# Side-chain replacements in a minibinder against a SpoIIAA-like protein

The target is a SpoIIAA-like protein from Alphaproteobacteria.

Target sequence: MPLHWKIAPLEQMVVCVSEGVVSKDELMAYFKALEEAGAGCYRKLLDASRAECHLSADETADLAACAKSLKGPGTPGPMAIFTGSSGNDEFVRSVSALLRPGRRLRTFSTIHAARRWLDSAPLGRTS

Starting binder: MSEREEREMRRLFRTVKSFIFMLYGEEGRESIERLERLYEEGGKGDEKIRKLYEYFRAPREVSLEEFVRFFNSL

Here is the predicted structure of the unmutated complex.
Amino acid sequence: MPLHWKIAPLEQMVVCVSEGVVSKDELMAYFKALEEAGAGCYRKLLDASRAECHLSADETADLAACAKSLKGPGTPGPMAIFTGSSGNDEFVRSVSALLRPGRRLRTFSTIHAARRWLDSAPLGRTS
Amino acid sequence: MSEREEREMRRLFRTVKSFIFMLYGEEGRESIERLERLYEEGGKGDEKIRKLYEYFRAPREVSLEEFVRFFNSL
């Protein structure tokens, strides 16, 4: 199975590992798991260094609609994507297309940098 | 072991390593070093890596302390 995740409620974090081609059905299962756990506002860390995603336009539209319809008041949490040293622009583009505009998303060449960015999650930035 | 089995074991090792790093950060370094030694051993080391993978698949929250206890029980 190309997509694996762990939801950590005490840390308010979701970690994901993807290796291989991620399907629409797996992404739908992921969104459902987030909704059931109330984890949409959690910080997300994704290892996508060996991930592929080849969604059609129709699949992308279906998934984006699903992500929008997820229950949960609050702002979607930031997402850090570890792409490896060579990057993974196609995968990042596919994931970005599924998310609401304005969501905090950054890519990193190391897991260390990605985790550090998430650990610096804003406290009182609104003031 | 066939090339396919070696690739599968390498994927499993990398997946478990990534989970440890992502979940525990710098505090997971010792566990990652232990995992690397299991991978180098092969054989029974590979069996333990599979058990660690299944441990992370279980729907439970896992502190570093709980994870280290499980790892030590293998």

Every structure here, and every verdict on whether binding rises, falls or holds, is computed rather than measured.

## Y53→W + F56→H

In the binder's third helix, Y53 hydrogen-bonds to target H4, and F56 makes a backbone hydrogen bond with target K6. Is the Y53→W + F56→H variant better, worse or the same as its parent, the starting design?

Prediction: About the same. Both new residues only graze those partners, at no apparent net cost. The parent stays.

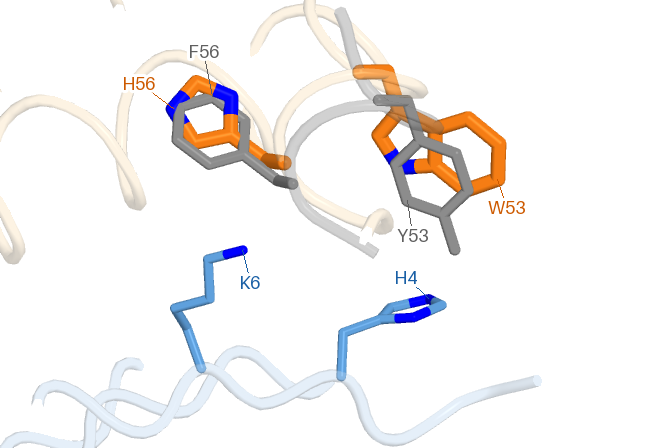
Y53→W + F56→H beside target H4 and K6, with old side chains gray, new ones orange and target residues blue. Only one of the repeated predictions is pictured each time, with dashes for its possible hydrogen bonds; the text counts only contacts that most of the models share.

## R14→L + R60→H

Binder R14, in helix 1, lies against the similarly charged target R50, while loop residue R60 makes a backbone hydrogen bond with target K6. Does R14→L + R60→H reduce affinity?

Prediction: No, affinity seems steady. Leucine still meets R50 and histidine keeps the backbone bond, so neither arginine appears essential. The parent is unchanged.

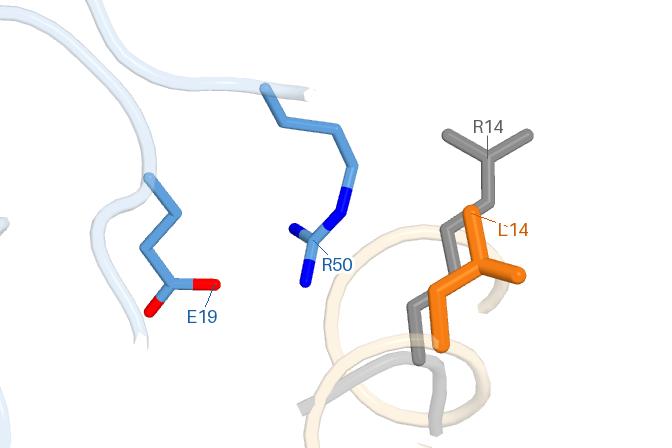
R14→L with target E19 and R50.

## R11→E + E61→S

Binder R11, in helix 1, rests on target E19. Loop residue E61 touches target A8, P9 and L10, hydrogen-bonding to the L10 backbone. What does R11→E + E61→S do to binding?

Prediction: It strengthens binding, and this variant becomes the parent. The new glutamate sits near the like charge of target E19, and serine hardly reaches L10, so the contacts do not explain the gain.

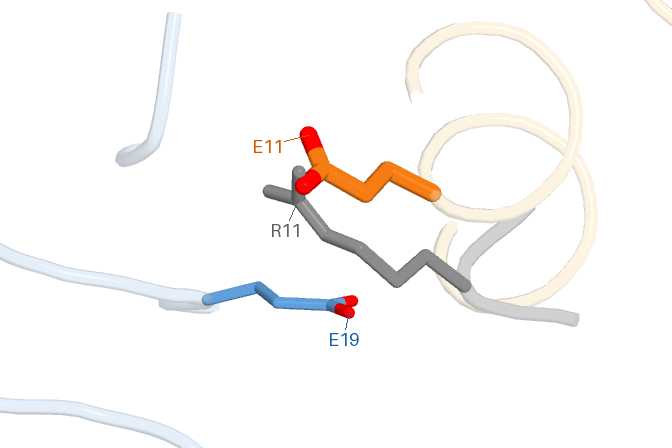
R11→E beside target E19.

## F19→S + M22→E

In helix 1, binder F19 covers target H4, W5, V15 and V17. Binder M22 contacts target V15, L45, D47 and I111, with a backbone hydrogen bond to R115. Would swapping in F19→S + M22→E be an upgrade?

Prediction: No, a large downgrade, and the parent stays. The variant cannot be placed reliably on the target. Polar side chains probably suit this largely hydrophobic patch poorly, though the two effects cannot be separated.

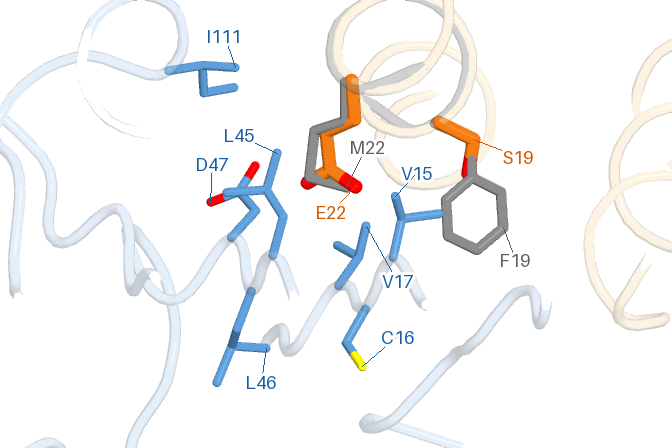
F19→S + M22→E overlaid on the parent's pose, near target V15, V17, L45, D47 and I111.

## F56→L

Binder F56, in helix 3, meets target K6 through a backbone hydrogen bond. If the F56→L variant were made, would it lose grip?

Prediction: No, its grip would tighten greatly, and it becomes the parent. The backbone bond persists. Binder L23 now reaches target K6, and binder S61 hydrogen-bonds to target E11 and the L10 backbone, although binder M22 leaves target I111. The smaller side chain may let the nearby loop settle more favorably.

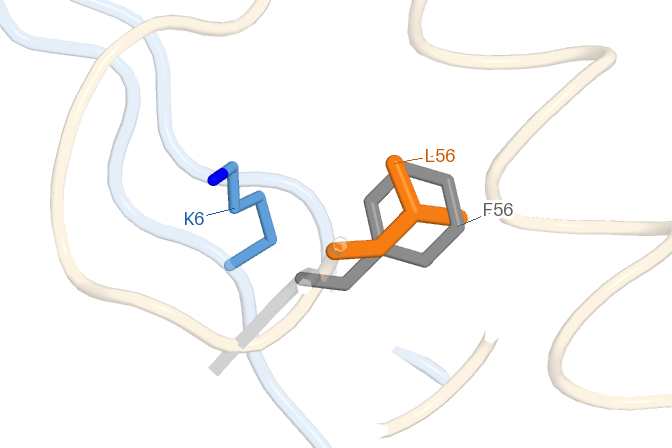
F56→L beside target K6.

## F19→V

The ring of binder F19 now spans target H4, W5, K6, V15 and V17. Does the F19→V variant bind better than the parent, worse or the same?

Prediction: Far worse, so F19 stays. Valine merely brushes V15 and V17. Hydrophobic character alone seems insufficient without the reach to cover these strands.

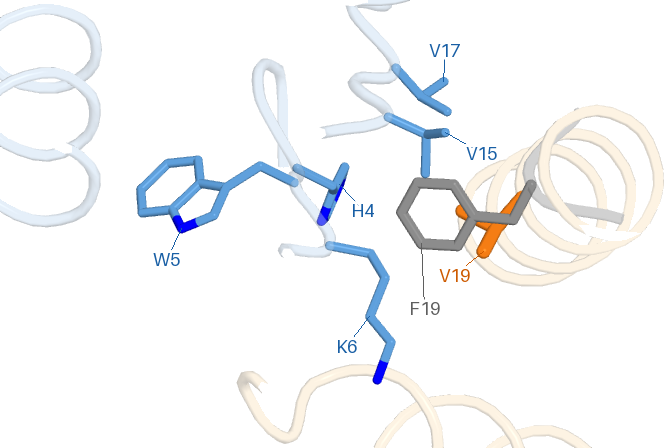
F19→V with target H4, W5, K6, V15 and V17.

## E26→T

Binder E26, in helix 2, leans on target H112. Does E26→T lower affinity?

Prediction: No, affinity seems to hold, and the parent is kept. Threonine scarcely meets H112, while binder M22 regains target I111. The H112 contact is probably peripheral.

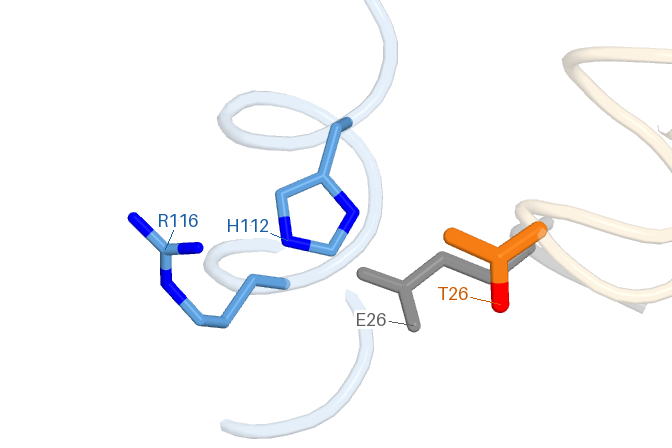
E26→T near target H112 and R116.

## F19→I + L23→R

Binder F19 lies across the target's strands. One helical turn along, L23 touches target K6 and V15 and makes a backbone hydrogen bond with R115. What does F19→I + L23→R do to binding?

Prediction: It weakens binding severely, and neither replacement is kept. No dependable bound arrangement emerges. Losing the ring could be responsible, as could placing a positive charge near target K6 and R115.

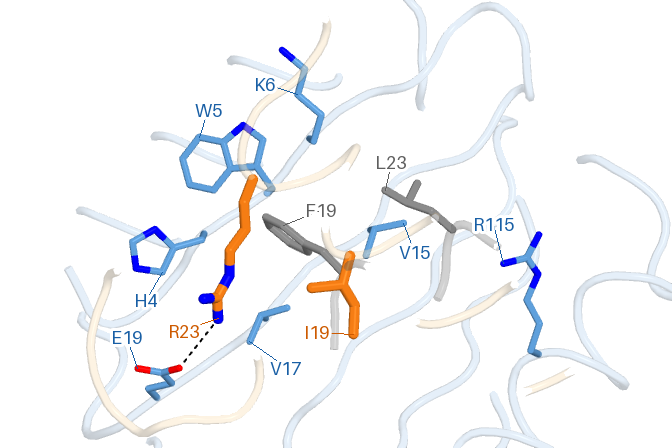
F19→I + L23→R with target residues including K6, V15, V17 and R115.

## Y24→E

Binder Y24, in helix 1, makes only glancing contact with target R115. Suppose someone swaps in Y24→E: is that an upgrade?

Prediction: No, a steep downgrade, so Y24 remains. Glutamate likewise only skims R115. Contacts shift elsewhere: binder F19 and L23 lose target K6, while gains include a salt bridge from binder E26 to target R116. Tyrosine may support the binder's own packing and so position its neighbors.

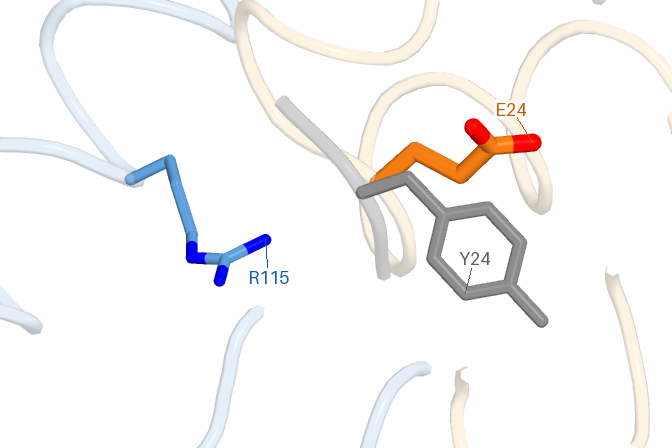
Y24→E beside target R115.

## F21→R

Binder F21, in helix 1, sits against target I111 and H112. Would the F21→R variant lose its grip?

Prediction: No, its grip would tighten, and it becomes the parent. Arginine keeps the I111 contact but not H112, and binder M22 also reaches I111. This spot may suit a side chain that packs with its stem and leaves its charged tip in water.

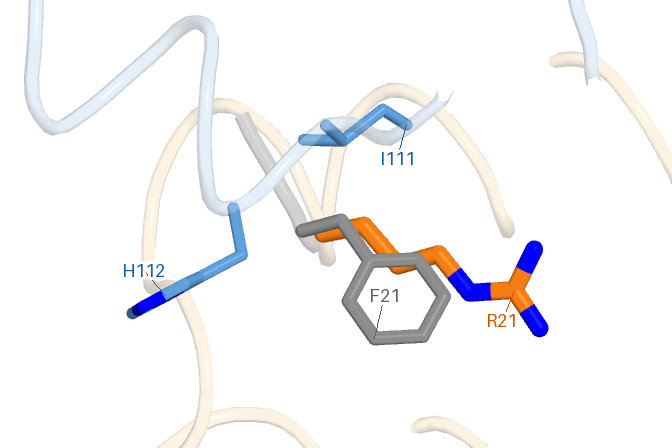
F21→R with target I111 and H112.

## Y53→L

Binder Y53, in helix 3, both rests against target H4 and hydrogen-bonds to it. Is the Y53→L variant better, worse or the same as the parent?

Prediction: Worse, and Y53 is retained. Leucine loses the bond and most of the contact. So does tryptophan, which holds steady alongside F56→H, so aromatic bulk may matter more than the bond, unless that second replacement masks a loss.

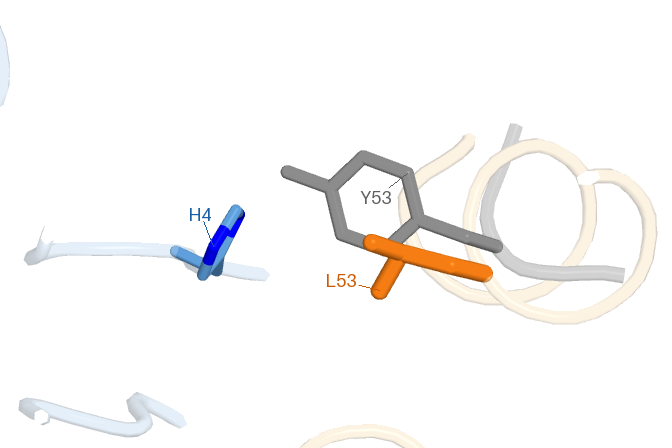
Y53→L beside target H4.

## A58→W

Binder A58, in the loop after helix 3, makes a backbone hydrogen bond with target K6. Does A58→W reduce affinity?

Prediction: Yes, affinity seems to decrease, so the parent stands. The bond survives, and the contacts leave the decline unexplained.

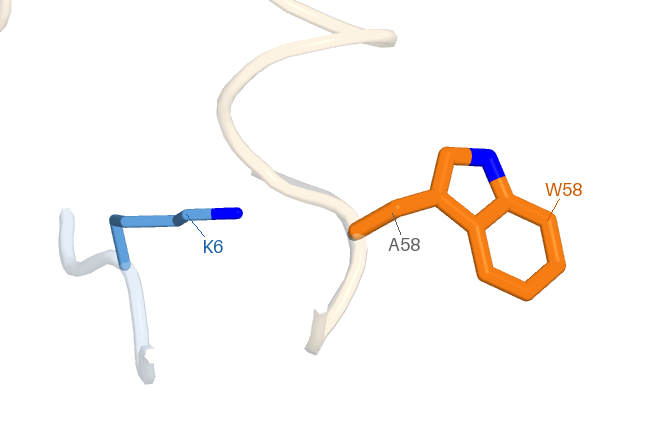
A58→W near target K6.

## A58→F

The parent still has A58 and its backbone bond with target K6. What does A58→F do to binding?

Prediction: It weakens binding, and alanine stays. Again the bond is intact. Since both aromatic replacements fare worse, bulk may interfere with the loop's preferred shape.

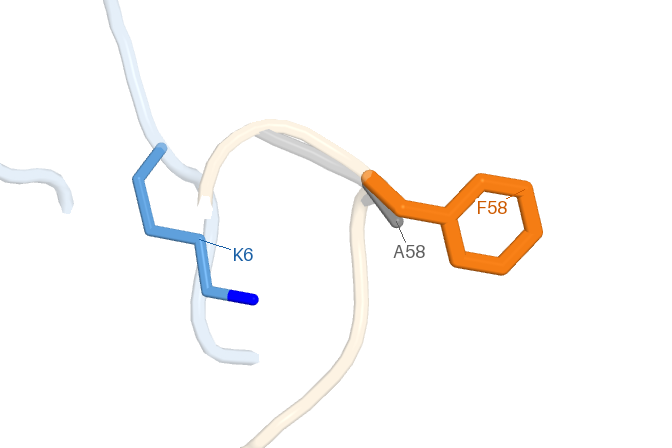
A58→F near target K6.

## L56→F + S61→D

Binder L56 has a backbone hydrogen bond with target K6, and loop residue S61 hydrogen-bonds to target E11 and the L10 backbone. Would L56→F + S61→D be an upgrade?

Prediction: No, a downgrade, and the pair is dropped. Phenylalanine keeps the K6 bond, and aspartate touches target A8, P9 and L10 while bonding to the L10 and E11 backbone. Binder L23, however, loses target K6. Undoing the favorable F56→L is a plausible cause, but aspartate's share is unknown.

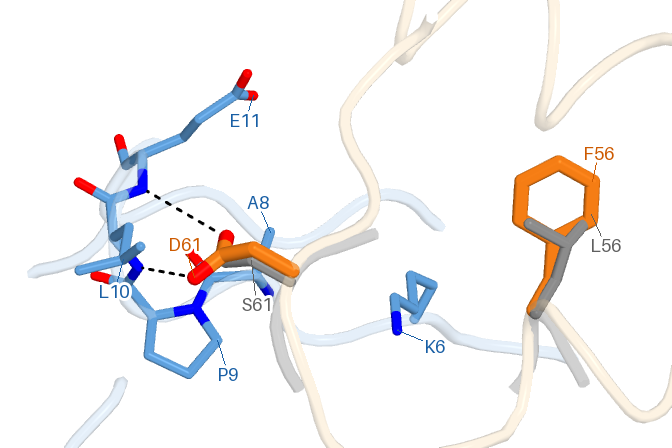
L56→F + S61→D with target K6, A8, P9, L10 and E11.

## E11→K

Binder E11, in helix 1, lies against target E19, with their negative charges close together. Would the E11→K variant lose grip?

Prediction: No, its grip stays about the same, and the parent is kept. Lysine touches E19 without the like-charge pairing. Charge here seems to matter little, perhaps because water screens it.

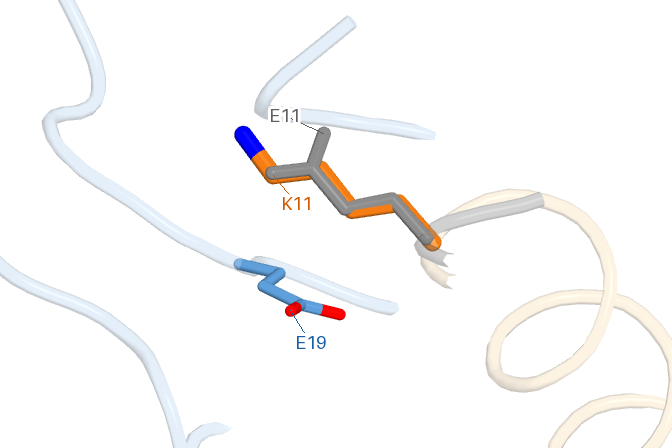
Binder E11→K beside target E19.

## T15→V + E65→R

Binder T15, in helix 1, contacts target H4 and V17, while E65, in helix 4, has no lasting target contact. Is the T15→V + E65→R variant better, worse or the same as the parent?

Prediction: About the same, so neither is carried forward. Valine, similar in shape to threonine, keeps both contacts, and arginine finds no steady partner. The threonine hydroxyl appears dispensable.

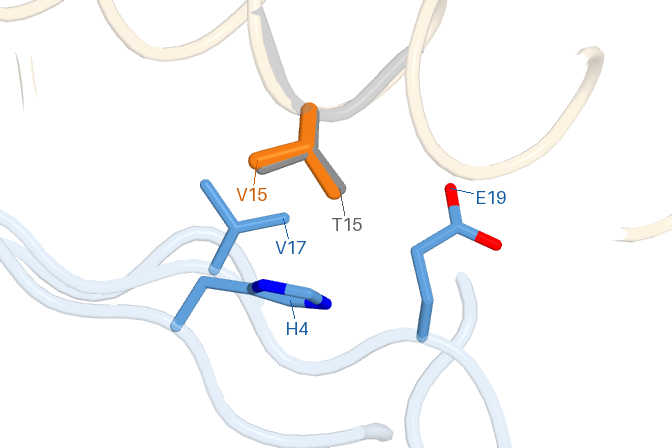
T15→V with target H4, V17 and E19.

## The resulting design and what the target wants

The best design carries R11→E + F21→R + F56→L + E61→S and is predicted to bind far better than the start, with a confidently modelled interface.

Final binder: MSEREEREMRELFRTVKSFIRMLYGEEGRESIERLERLYEEGGKGDEKIRKLYEYLRAPRSVSLEEFVRFFNSL

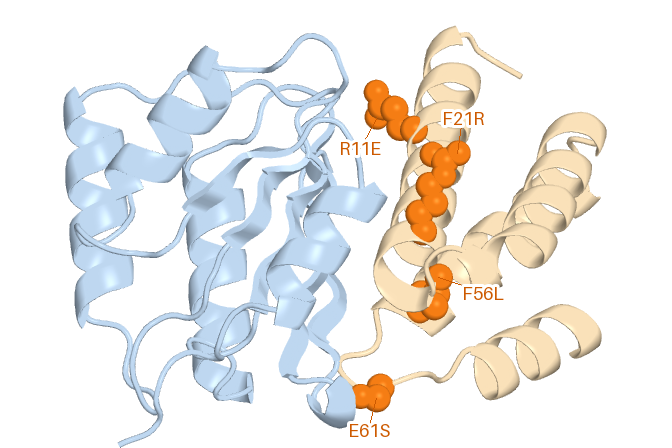
The whole final complex, with the target pale blue, the binder pale orange and side chains that differ from the start as orange spheres.

The predictions favor a helix that lays large hydrophobic side chains across the target's strands. The clearest need is the ring of binder F19 over target H4, W5, V15 and V17. Binder M22 and L23 extend that patch around target V15, though neither is tested alone. Nearby, binder S18 hydrogen-bonds to target D47, and arginine is preferred to phenylalanine at binder position 21, beside target I111.

Further along the binder, the models favor tyrosine at 53 against target H4, leucine over phenylalanine at 56, and a small residue at 58. Positions 56, 58 and 60 hold target K6 through backbone hydrogen bonds, while S61 bonds to target L10 and E11. Binder positions 11, 14, 15, 26, 60 and 65 appear tolerant of the replacements tried.

The predictions argue against shrinking binder F19, alone or together with a new charge at 22 or 23, and against leucine at 53 or bulky rings at 58. They also favor keeping Y24 over glutamate, even though that tyrosine hardly meets the target.